The target is an HTH crp-type domain-containing protein from Rhizobiaceae.

Target sequence: MYREPSSFDTDQRKSELSIARKRVFPAGSILFEPEGRSCVLFFISGWSVSRKILANGTRIVIEFMLRGDMVWTLSSDMTQETIQALSDVTAYEFPVPPGTRGPDLSPRIQQNFVHEMLKRQARLTERLANIARRDALERTGHLLLELAVRAGKPDRPGFDGFECPLTQSDIGDAVGLSSVHINRVLKEMRLKGLLSFRNGIVEFLDRRRLAELVDFDPGYLSTNPG

Starting minibinder sequence: SASGPIGTVERLNGFFIIYVSPDPDVNITFDVDELLDRIDAVIDEYVPFGLDPAFFIGDPFIVEEDEDVDEETSEAFEAAIEAVLDEFANQ

Predicted complex (target, then binder):
Amino acid sequence: MYREPSSFDTDQRKSELSIARKRVFPAGSILFEPEGRSCVLFFISGWSVSRKILANGTRIVIEFMLRGDMVWTLSSDMTQETIQALSDVTAYEFPVPPGTRGPDLSPRIQQNFVHEMLKRQARLTERLANIARRDALERTGHLLLELAVRAGKPDRPGFDGFECPLTQSDIGDAVGLSSVHINRVLKEMRLKGLLSFRNGIVEFLDRRRLAELVDFDPGYLSTNPG
Amino acid sequence: SASGPIGTVERLNGFFIIYVSPDPDVNITFDVDELLDRIDAVIDEYVPFGLDPAFFIGDPFIVEEDEDVDEETSEAFEAAIEAVLDEFANQ
Repeated sequence: MYREPSSFDTDQRKSELSIARKRVFPAGSILFEPEGRSCVLFFISGWSVSRKILANGTRIVIEFMLRGDMVWTLSSDMTQETIQALSDVTAYEFPVPPGTRGPDLSPRIQQNFVHEMLKRQARLTERLANIARRDALERTGHLLLELAVRAGKPDRPGFDGFECPLTQSDIGDAVGLSSVHINRVLKEMRLKGLLSFRNGIVEFLDRRRLAELVDFDPGYLSTNPG
Repeated sequence: SASGPIGTVERLNGFFIIYVSPDPDVNITFDVDELLDRIDAVIDEYVPFGLDPAFFIGDPFIVEEDEDVDEETSEAFEAAIEAVLDEFANQ
């Protein structure tokens, strides 16, 4: 006698969340706009950005999404954020019916969301500290060090760096500086022997010194909550 | 008796993607909850060796390979998942 799967055995909304579809988003394409579909996106590869346009037309970056990150588009809808691919992106899309609430999800899925929300909160807290207390070089260096950890270890022995599709405008929008100012900061960091960002590649010339200079501690990026 | 694939495991960009999605025309003769529990048990066994669950909702399971996990461990994990899927496909 057949029994329905217990993790999704009675609720159509829970069942639909459990059936994900692989999606490929070309660079530049929009993954989500306000009033769009409610879903969870789990990012396998590529870079995405969540942006907000303020009333005065100013654009800010709220968050970057890289491999291993997860977002529920309901959150982006609440804050009127748009999600766009910065490179080719592969993600799994888990549809979430309208009106679905956290308690309607299985306990395992609820724990996944709590874990992701805590990681996101830690990153946003550090970004707030960055903008509130650090100067332009410190903001930029701290962001690039964070992204290096999130991008993961390159499959290239002897190379200390990562592929980074961000423009100087993207970086500026993330740390509250103009692209011209970011350009000057990147040149300064290269001349000081800290890092080089050329041709879509960030290379750390002296990562330890940079981390000390900008007060970077990767502890908030840990996947092992205590 | 005829049976279709009851699931697959795919290795993609440092992740294992584990589907439990029987062919819709296949009559399921096994306890799906037991299959899911068995997959969870294999995942839990490998956590200390650097294969971390990234997302668990029963289809797909997404498991991340830590940067330092050795290839032999990753291959053993994949084989263990395949063995569970094969066992249930032959019931």

Every structure here is modelled, and every binding outcome is a prediction drawn from that modelled interface, not a measurement.

## Mutant 1: Asn13 and Ile28

N13E/I28V is predicted to be harmless but no help, so the start remains the running best. Binder Asn13 hydrogen bonds to the backbone of target Ile44. Glutamate only rests against that residue, though its own backbone still bonds to target Arg67. Neither side chain at binder position 28 makes steady contact, and the pose shifts without apparent cost.

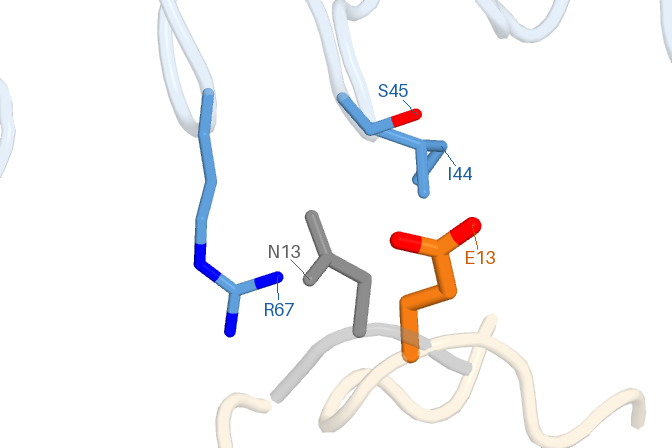
N13E beside target Ile44, Ser45 and Arg67, with the old side chain gray, the new one orange and target residues blue. Only one of the repeated predictions is pictured each time, with dashes for its possible hydrogen bonds; the text goes by what most predictions agree on, which may be fewer bonds.

## Mutant 2: Asp33 and Phe56

D33A/F56Y leaves predicted binding about the same and is not kept. The binder shifts, but its Tyr56 lies against target Arg108 as the phenylalanine does, suggesting that the hydroxyl adds little. In the binder's first helix, Asp33 has no steady partner, and alanine only grazes target Thr10 and Arg13.

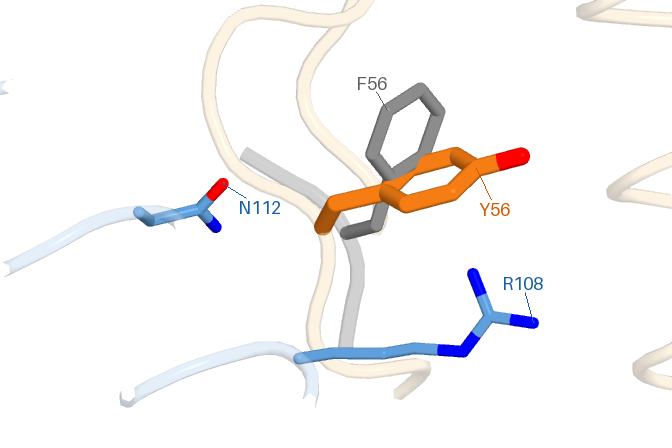
F56Y near target Arg108 and Asn112.

## Mutant 3: Tyr19 and Asp40

Y19L/D40Q is predicted to boost binding and becomes the running best. Both positions actually give up contacts: binder Tyr19 leans on target Tyr92, whereas leucine just brushes target Ser18, and binder Gln40 loses the aspartate's salt bridge to target Arg108.

The compensation may lie elsewhere. Binder Val20 and Val32 now meet target Leu17, and the backbone of binder Gly14 bonds to target Arg67. Covering a leucine could outweigh a salt bridge, but neither change can be credited alone.

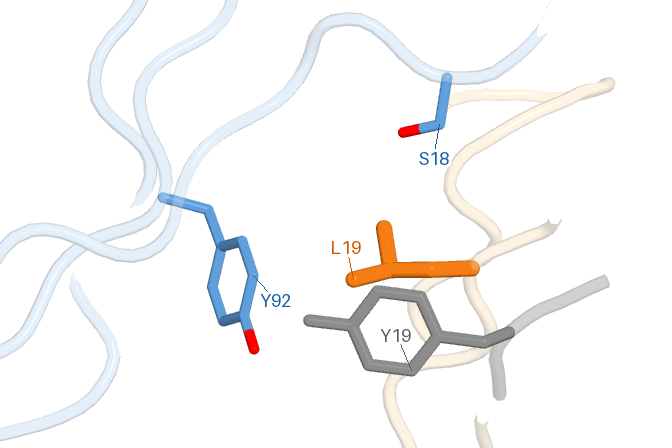
Y19L with target Ser18 and Tyr92.

## Mutant 4: Phe56 and Asp59

F56Q/D59G brings a predicted gain, and both changes carry forward. In the running best, binder Phe56 hardly reaches target Asn112. Glutamine settles against target Arg108, plausibly a better neighbour for a flexible polar side chain. Binder Gly59 gives up the aspartate's hydrogen bond to the backbone of target Ser18 and only skims target Leu17. Glycine may let its loop relax, which would fit the new contact between nearby binder Ile62 and target Phe94.

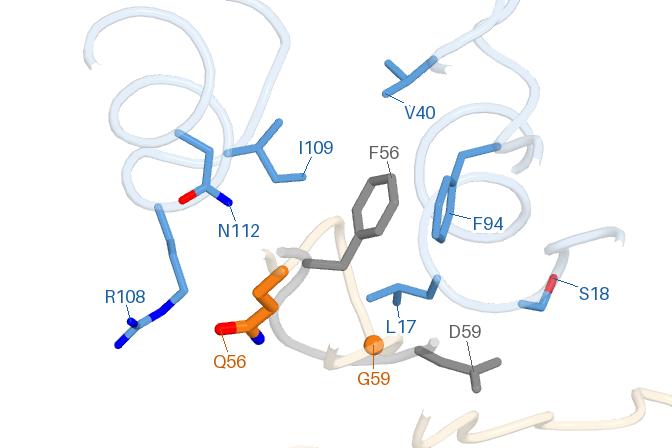
F56Q/D59G among target residues including Leu17, Ser18, Arg108 and Asn112.

## Mutant 5: Gln56 and Ile62

Q56Y/I62M is a far poorer predicted binder and is dropped. Binder Tyr56 loses the glutamine's contact with target Arg108 and scarcely reaches target Ile109 and Asn112. Binder Met62 keeps the isoleucine's partners, target Phe42 and Phe94, and adds target Tyr92, while the pose shifts. Since tyrosine is tolerated in mutant 2, the loss of a rigid, strand-favouring isoleucine is suspect. That earlier comparison is with phenylalanine, however, so losing Gln56 may matter too.

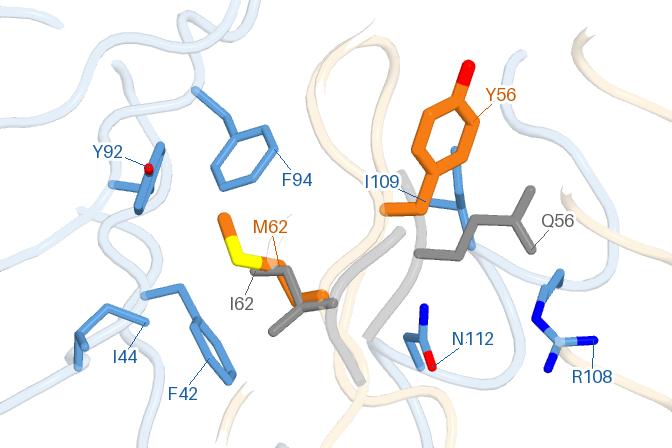
Q56Y/I62M with target residues including Phe42, Tyr92, Phe94 and Arg108.

## Mutant 6: Phe55 and Glu67

F55Q/E67R is predicted to diminish binding, and the running best stands. Binder Phe55 reaches from its strand across target Val40, Phe42, Met70, Phe94 and Asn112. Glutamine loses Val40 and Phe94 from that set, and an amide probably suits so greasy a patch poorly. In a binder loop, Arg67 bonds to the backbone of target Lys153, which the glutamate only grazes, but the pair still falls short.

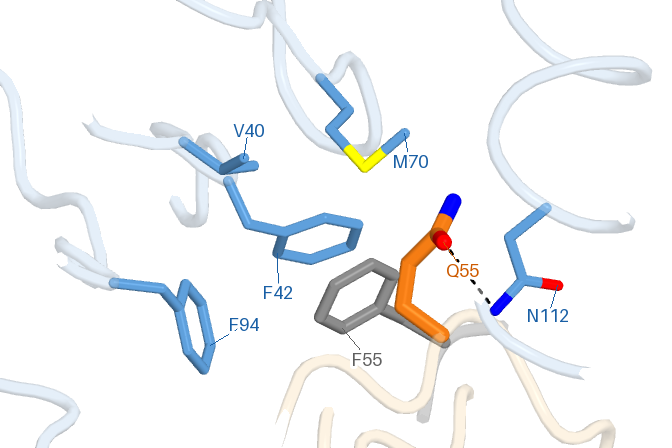
F55Q against target Val40, Phe42, Met70, Phe94 and Asn112.

## Mutant 7: Leu12 and Ser21

L12E/S21D is predicted to be helpful and gives the new running best. Binder Glu12 retains the leucine's contact with target Ile44 and adds a salt bridge to target Lys22. Glutamate can serve both, with methylenes for the former and a carboxylate for the latter. Binder Asp21 also sits more firmly against target Ser18 than serine does, and binder Ile17 gains target Ile44, so the salt bridge is only one likely contributor.

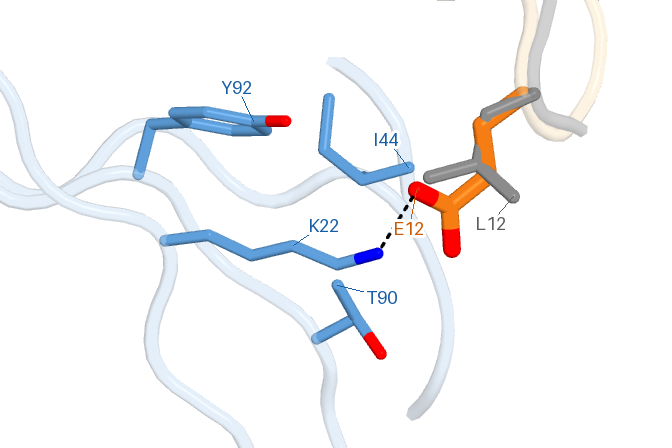
L12E near target Lys22, Ile44, Thr90 and Tyr92.

## Mutant 8: Phe15 and Phe55

F15Q/F55I produces a large predicted loss and is discarded. In the running best, binder Phe15 covers target Phe42, Ile44 and Arg67, while binder Phe55 covers the adjoining patch around target Met70. The mutant cannot be placed reliably on the target, so its contacts are unknown. The rings probably form the hydrophobic centre of the interface, though this pair cannot divide the cost between them.

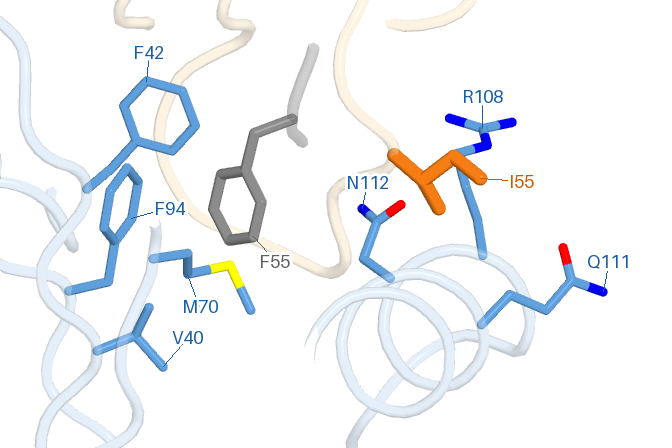
F55I laid onto the earlier design's pose, near target Val40, Phe42, Met70 and Phe94.

## Mutant 9: Ile57 and Glu64

I57N/E64P is predicted to be very harmful, and neither change is kept. Binder Ile57 nestles among target Ile19, Phe94 and Ile109. Asparagine loses the first and sets a polar group against the others. Binder Pro64 removes the glutamate's salt bridge to target Arg67 and, lacking a backbone NH, may distort its strand. Either could explain why the pose shifts.

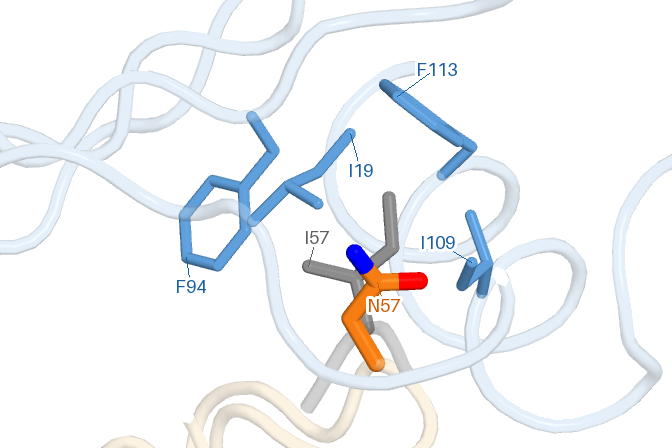
I57N among target Ile19, Phe94, Ile109 and Phe113.

## Mutant 10: Ile28 and Glu64

I28P/E64R makes a poorer predicted binder, leaving the running best in place. Binder Arg64 puts a positive charge beside target Arg67, presumably turning attraction into repulsion. Binder Pro28 loses the isoleucine's contact with target Lys14, and the backbone bond from binder Gly14 to target Arg67 also disappears.

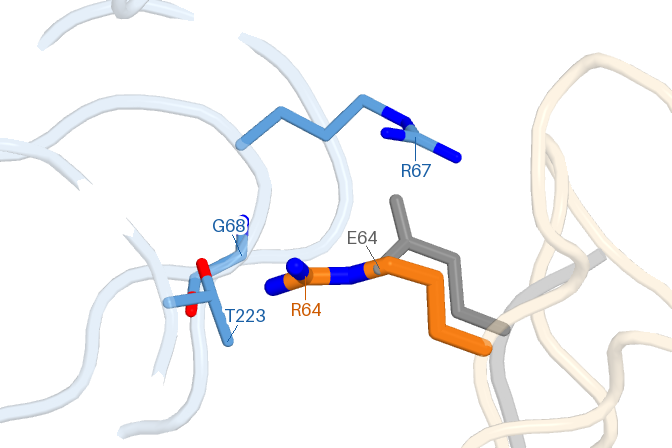
E64R near target Arg67, Gly68 and Thr223.

## Mutant 11: Phe30 and Glu64

With F30K/E64S comes a predicted loss, and the pair is set aside. Binder Ser64 cannot replace the salt bridge to target Arg67, while neither phenylalanine nor lysine at binder position 30 holds a steady contact. Proline, arginine and serine at position 64 all accompany losses, which points to a need for the acid, although each comes with another change.

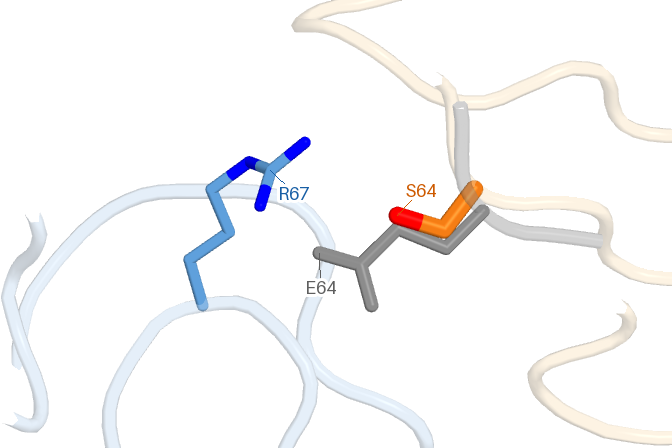
E64S beside target Arg67.

## Mutant 12: Asp21, Ile28 and Pro60

D21S/I28Q/P60L is a better predicted binder and takes over as the running best. Binder Leu60 keeps the proline's contact with target Ala20 and trades target Ile19 and Phe94 for Tyr92. Binder Gln28 bonds through its backbone to target Lys14, where isoleucine simply rests. The restored binder Ser21 only brushes target Ser18, so the aspartate's closer contact looks dispensable.

Nearby, the backbone of binder Pro22 now bonds to target Ser18, and binder Phe30 meets target Lys14. The binder loop seems better seated along this target helix, though no single change can claim the gain.

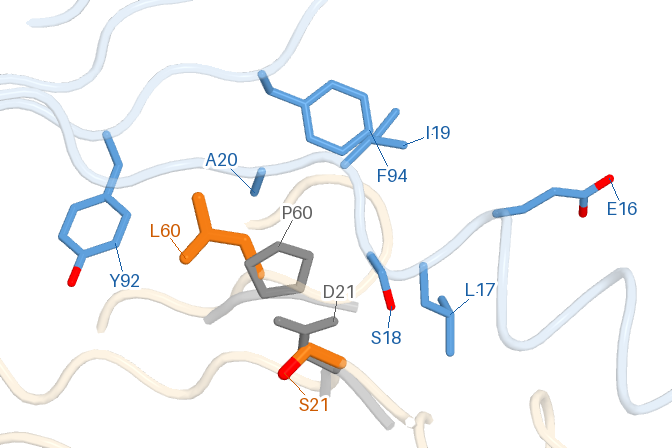
P60L and D21S with target residues including Ser18, Ile19, Ala20 and Tyr92.

## Mutant 13: Asn13, Pro22 and Pro53

N13D/P22A/P53E is predicted to diminish binding sharply and is not retained. Binder Asp13 loses the bond to the backbone of target Ile44, perhaps because a carboxylate cannot donate a hydrogen bond. Binder Ala22 keeps its backbone bond to target Ser18 but lacks the proline's hold on target Lys14 and Leu17, and binder Gln28 and Phe30 release that lysine too. Binder Glu53 forms a salt bridge to target Arg108 where proline has no steady partner, but it is not enough.

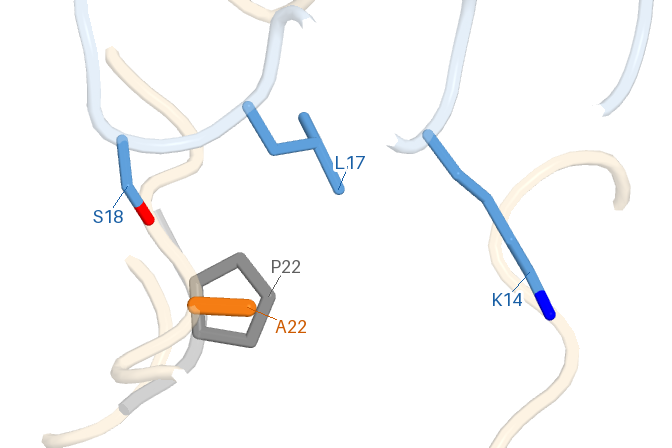
P22A beside target Lys14, Leu17 and Ser18.

## Mutant 14: Ile17 and Pro22

For I17H/P22A the predicted loss is large, so the running best holds. Binder His17 keeps the isoleucine's contacts with target Ile44 and Tyr92 and even hydrogen bonds to the tyrosine, though burying a polar ring may cost more than that returns. Binder Ala22 touches target Leu17 and Ser18, but its loop again lets go of target Lys14. New contacts from the binder's first helix to target Thr10 and Arg13 do not make up the difference.

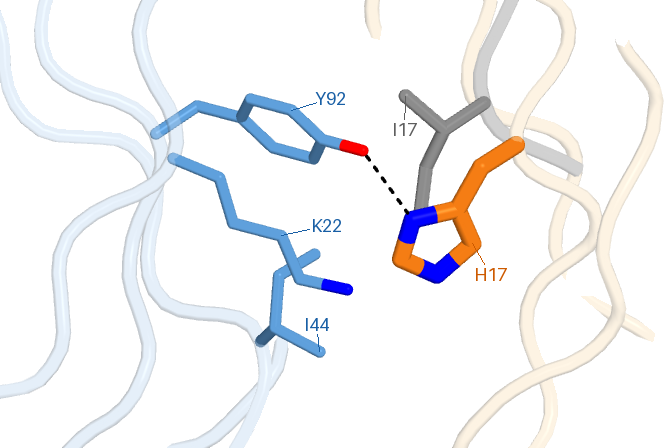
I17H with target Lys22, Ile44 and Tyr92.

## Mutant 15: Val26 and Glu72

V26A/E72A is predicted to be neutral and is not carried forward. Binder Val26 only skims target Lys14, binder Glu72 has no steady partner, and neither alanine engages the target. The backbone bond from binder Pro22 to target Ser18 disappears, suggesting that it is not essential.

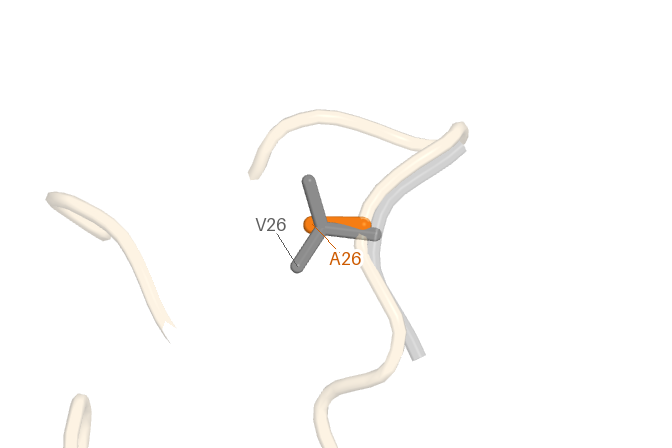
V26A, with no target residue close enough to be drawn.

## Mutant 16: Gly14 and Val32

G14Q/V32Y is predicted to be harmful and is dropped. Binder Gln14 loses the glycine's backbone bond to target Arg67, possibly because the loop needs a conformation that glycine adopts more easily. Binder Val32 fits against target Arg13 and Leu17, whereas tyrosine keeps only the arginine. Its bulk may pry the neighbouring loop away, since binder Pro22, Gln28 and Phe30 all lose contacts.

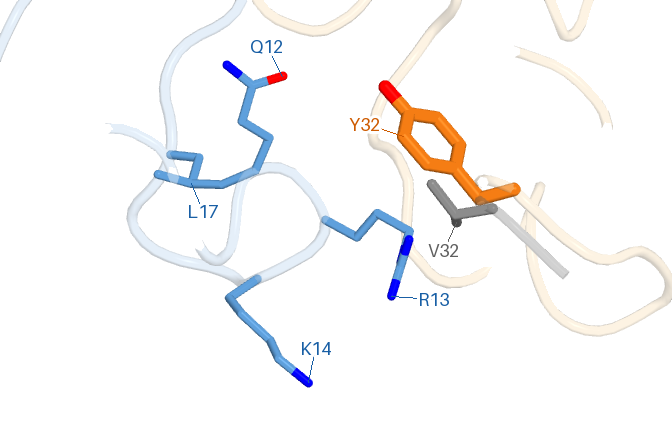
V32Y near target Gln12, Arg13, Lys14 and Leu17.

## Mutant 17: Asn13 and Pro22

N13D/P22A is a much poorer predicted binder, and the running best is unchanged. Binder Asp13 again loses the bond to the backbone of target Ile44, and binder Ala22 only grazes target Leu17 and Ser18. A loss like that of mutant 13 therefore does not require P53E. P22A is common to mutants 13, 14 and 17, while an acid at binder position 13 is tolerated in mutant 1. Losing the proline is thus the likelier cause, though it is never tested alone.

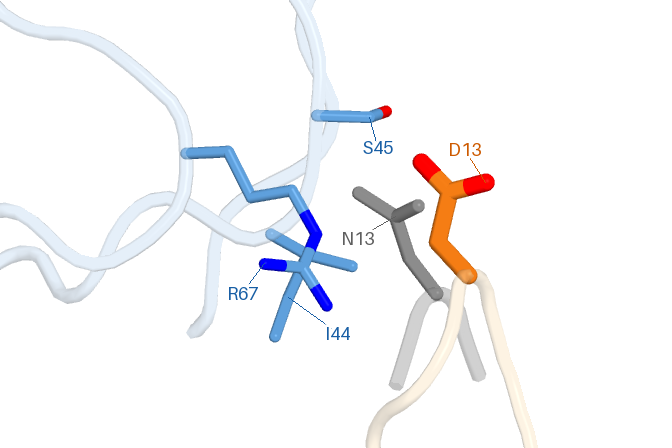
N13D beside target Ile44, Ser45 and Arg67.

## The overall best design

Mutant 12 ranks highest and is a far better predicted binder than the start, from which it differs by L12E/Y19L/I28Q/D40Q/F56Q/D59G/P60L.

Final sequence: SASGPIGTVERENGFFIILVSPDPDVNQTFDVDELLDRIQAVIDEYVPFGLDPAFQIGGLFIVEEDEDVDEETSEAFEAAIEAVLDEFANQ

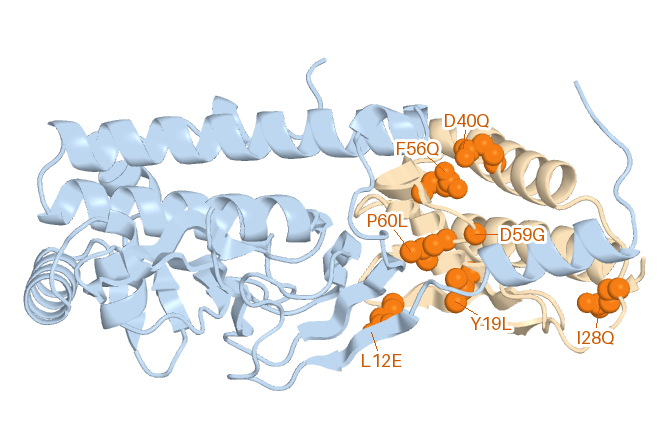
The whole final complex, with the target pale blue, the binder pale orange and side chains that differ from the start as orange spheres.

## What this target wants

The predictions favor a hydrophobic strand face on the binder, although grouped changes make each position's role an inference. Aromatic binder Phe15 and Phe55 cover the target surface around Phe42, Ile44 and Met70. Aliphatic binder Ile17, Ile57, Leu60 and Ile62 extend that cover toward target Tyr92, Phe94 and Ile109.

At the rim, they favor acids at binder positions 12 and 64, facing target Lys22 and Arg67, and glutamine at binder position 56 beside target Arg108. Binder Asn13 and Gly14 supply backbone hydrogen bonds to target Arg67. The target helix bearing Arg13, Lys14 and Leu17 appears best served by rigid binder Pro22 and compact Val32, supported by binder Gln28 and Phe30.

The predictions argue against polar side chains in the hydrophobic centre, removing or reversing the charge of binder Glu64, trimming binder Pro22, and adding bulk at binder positions 14 and 32 together. An extra hydrogen bond or salt bridge is not expected to repay the loss of close hydrophobic packing.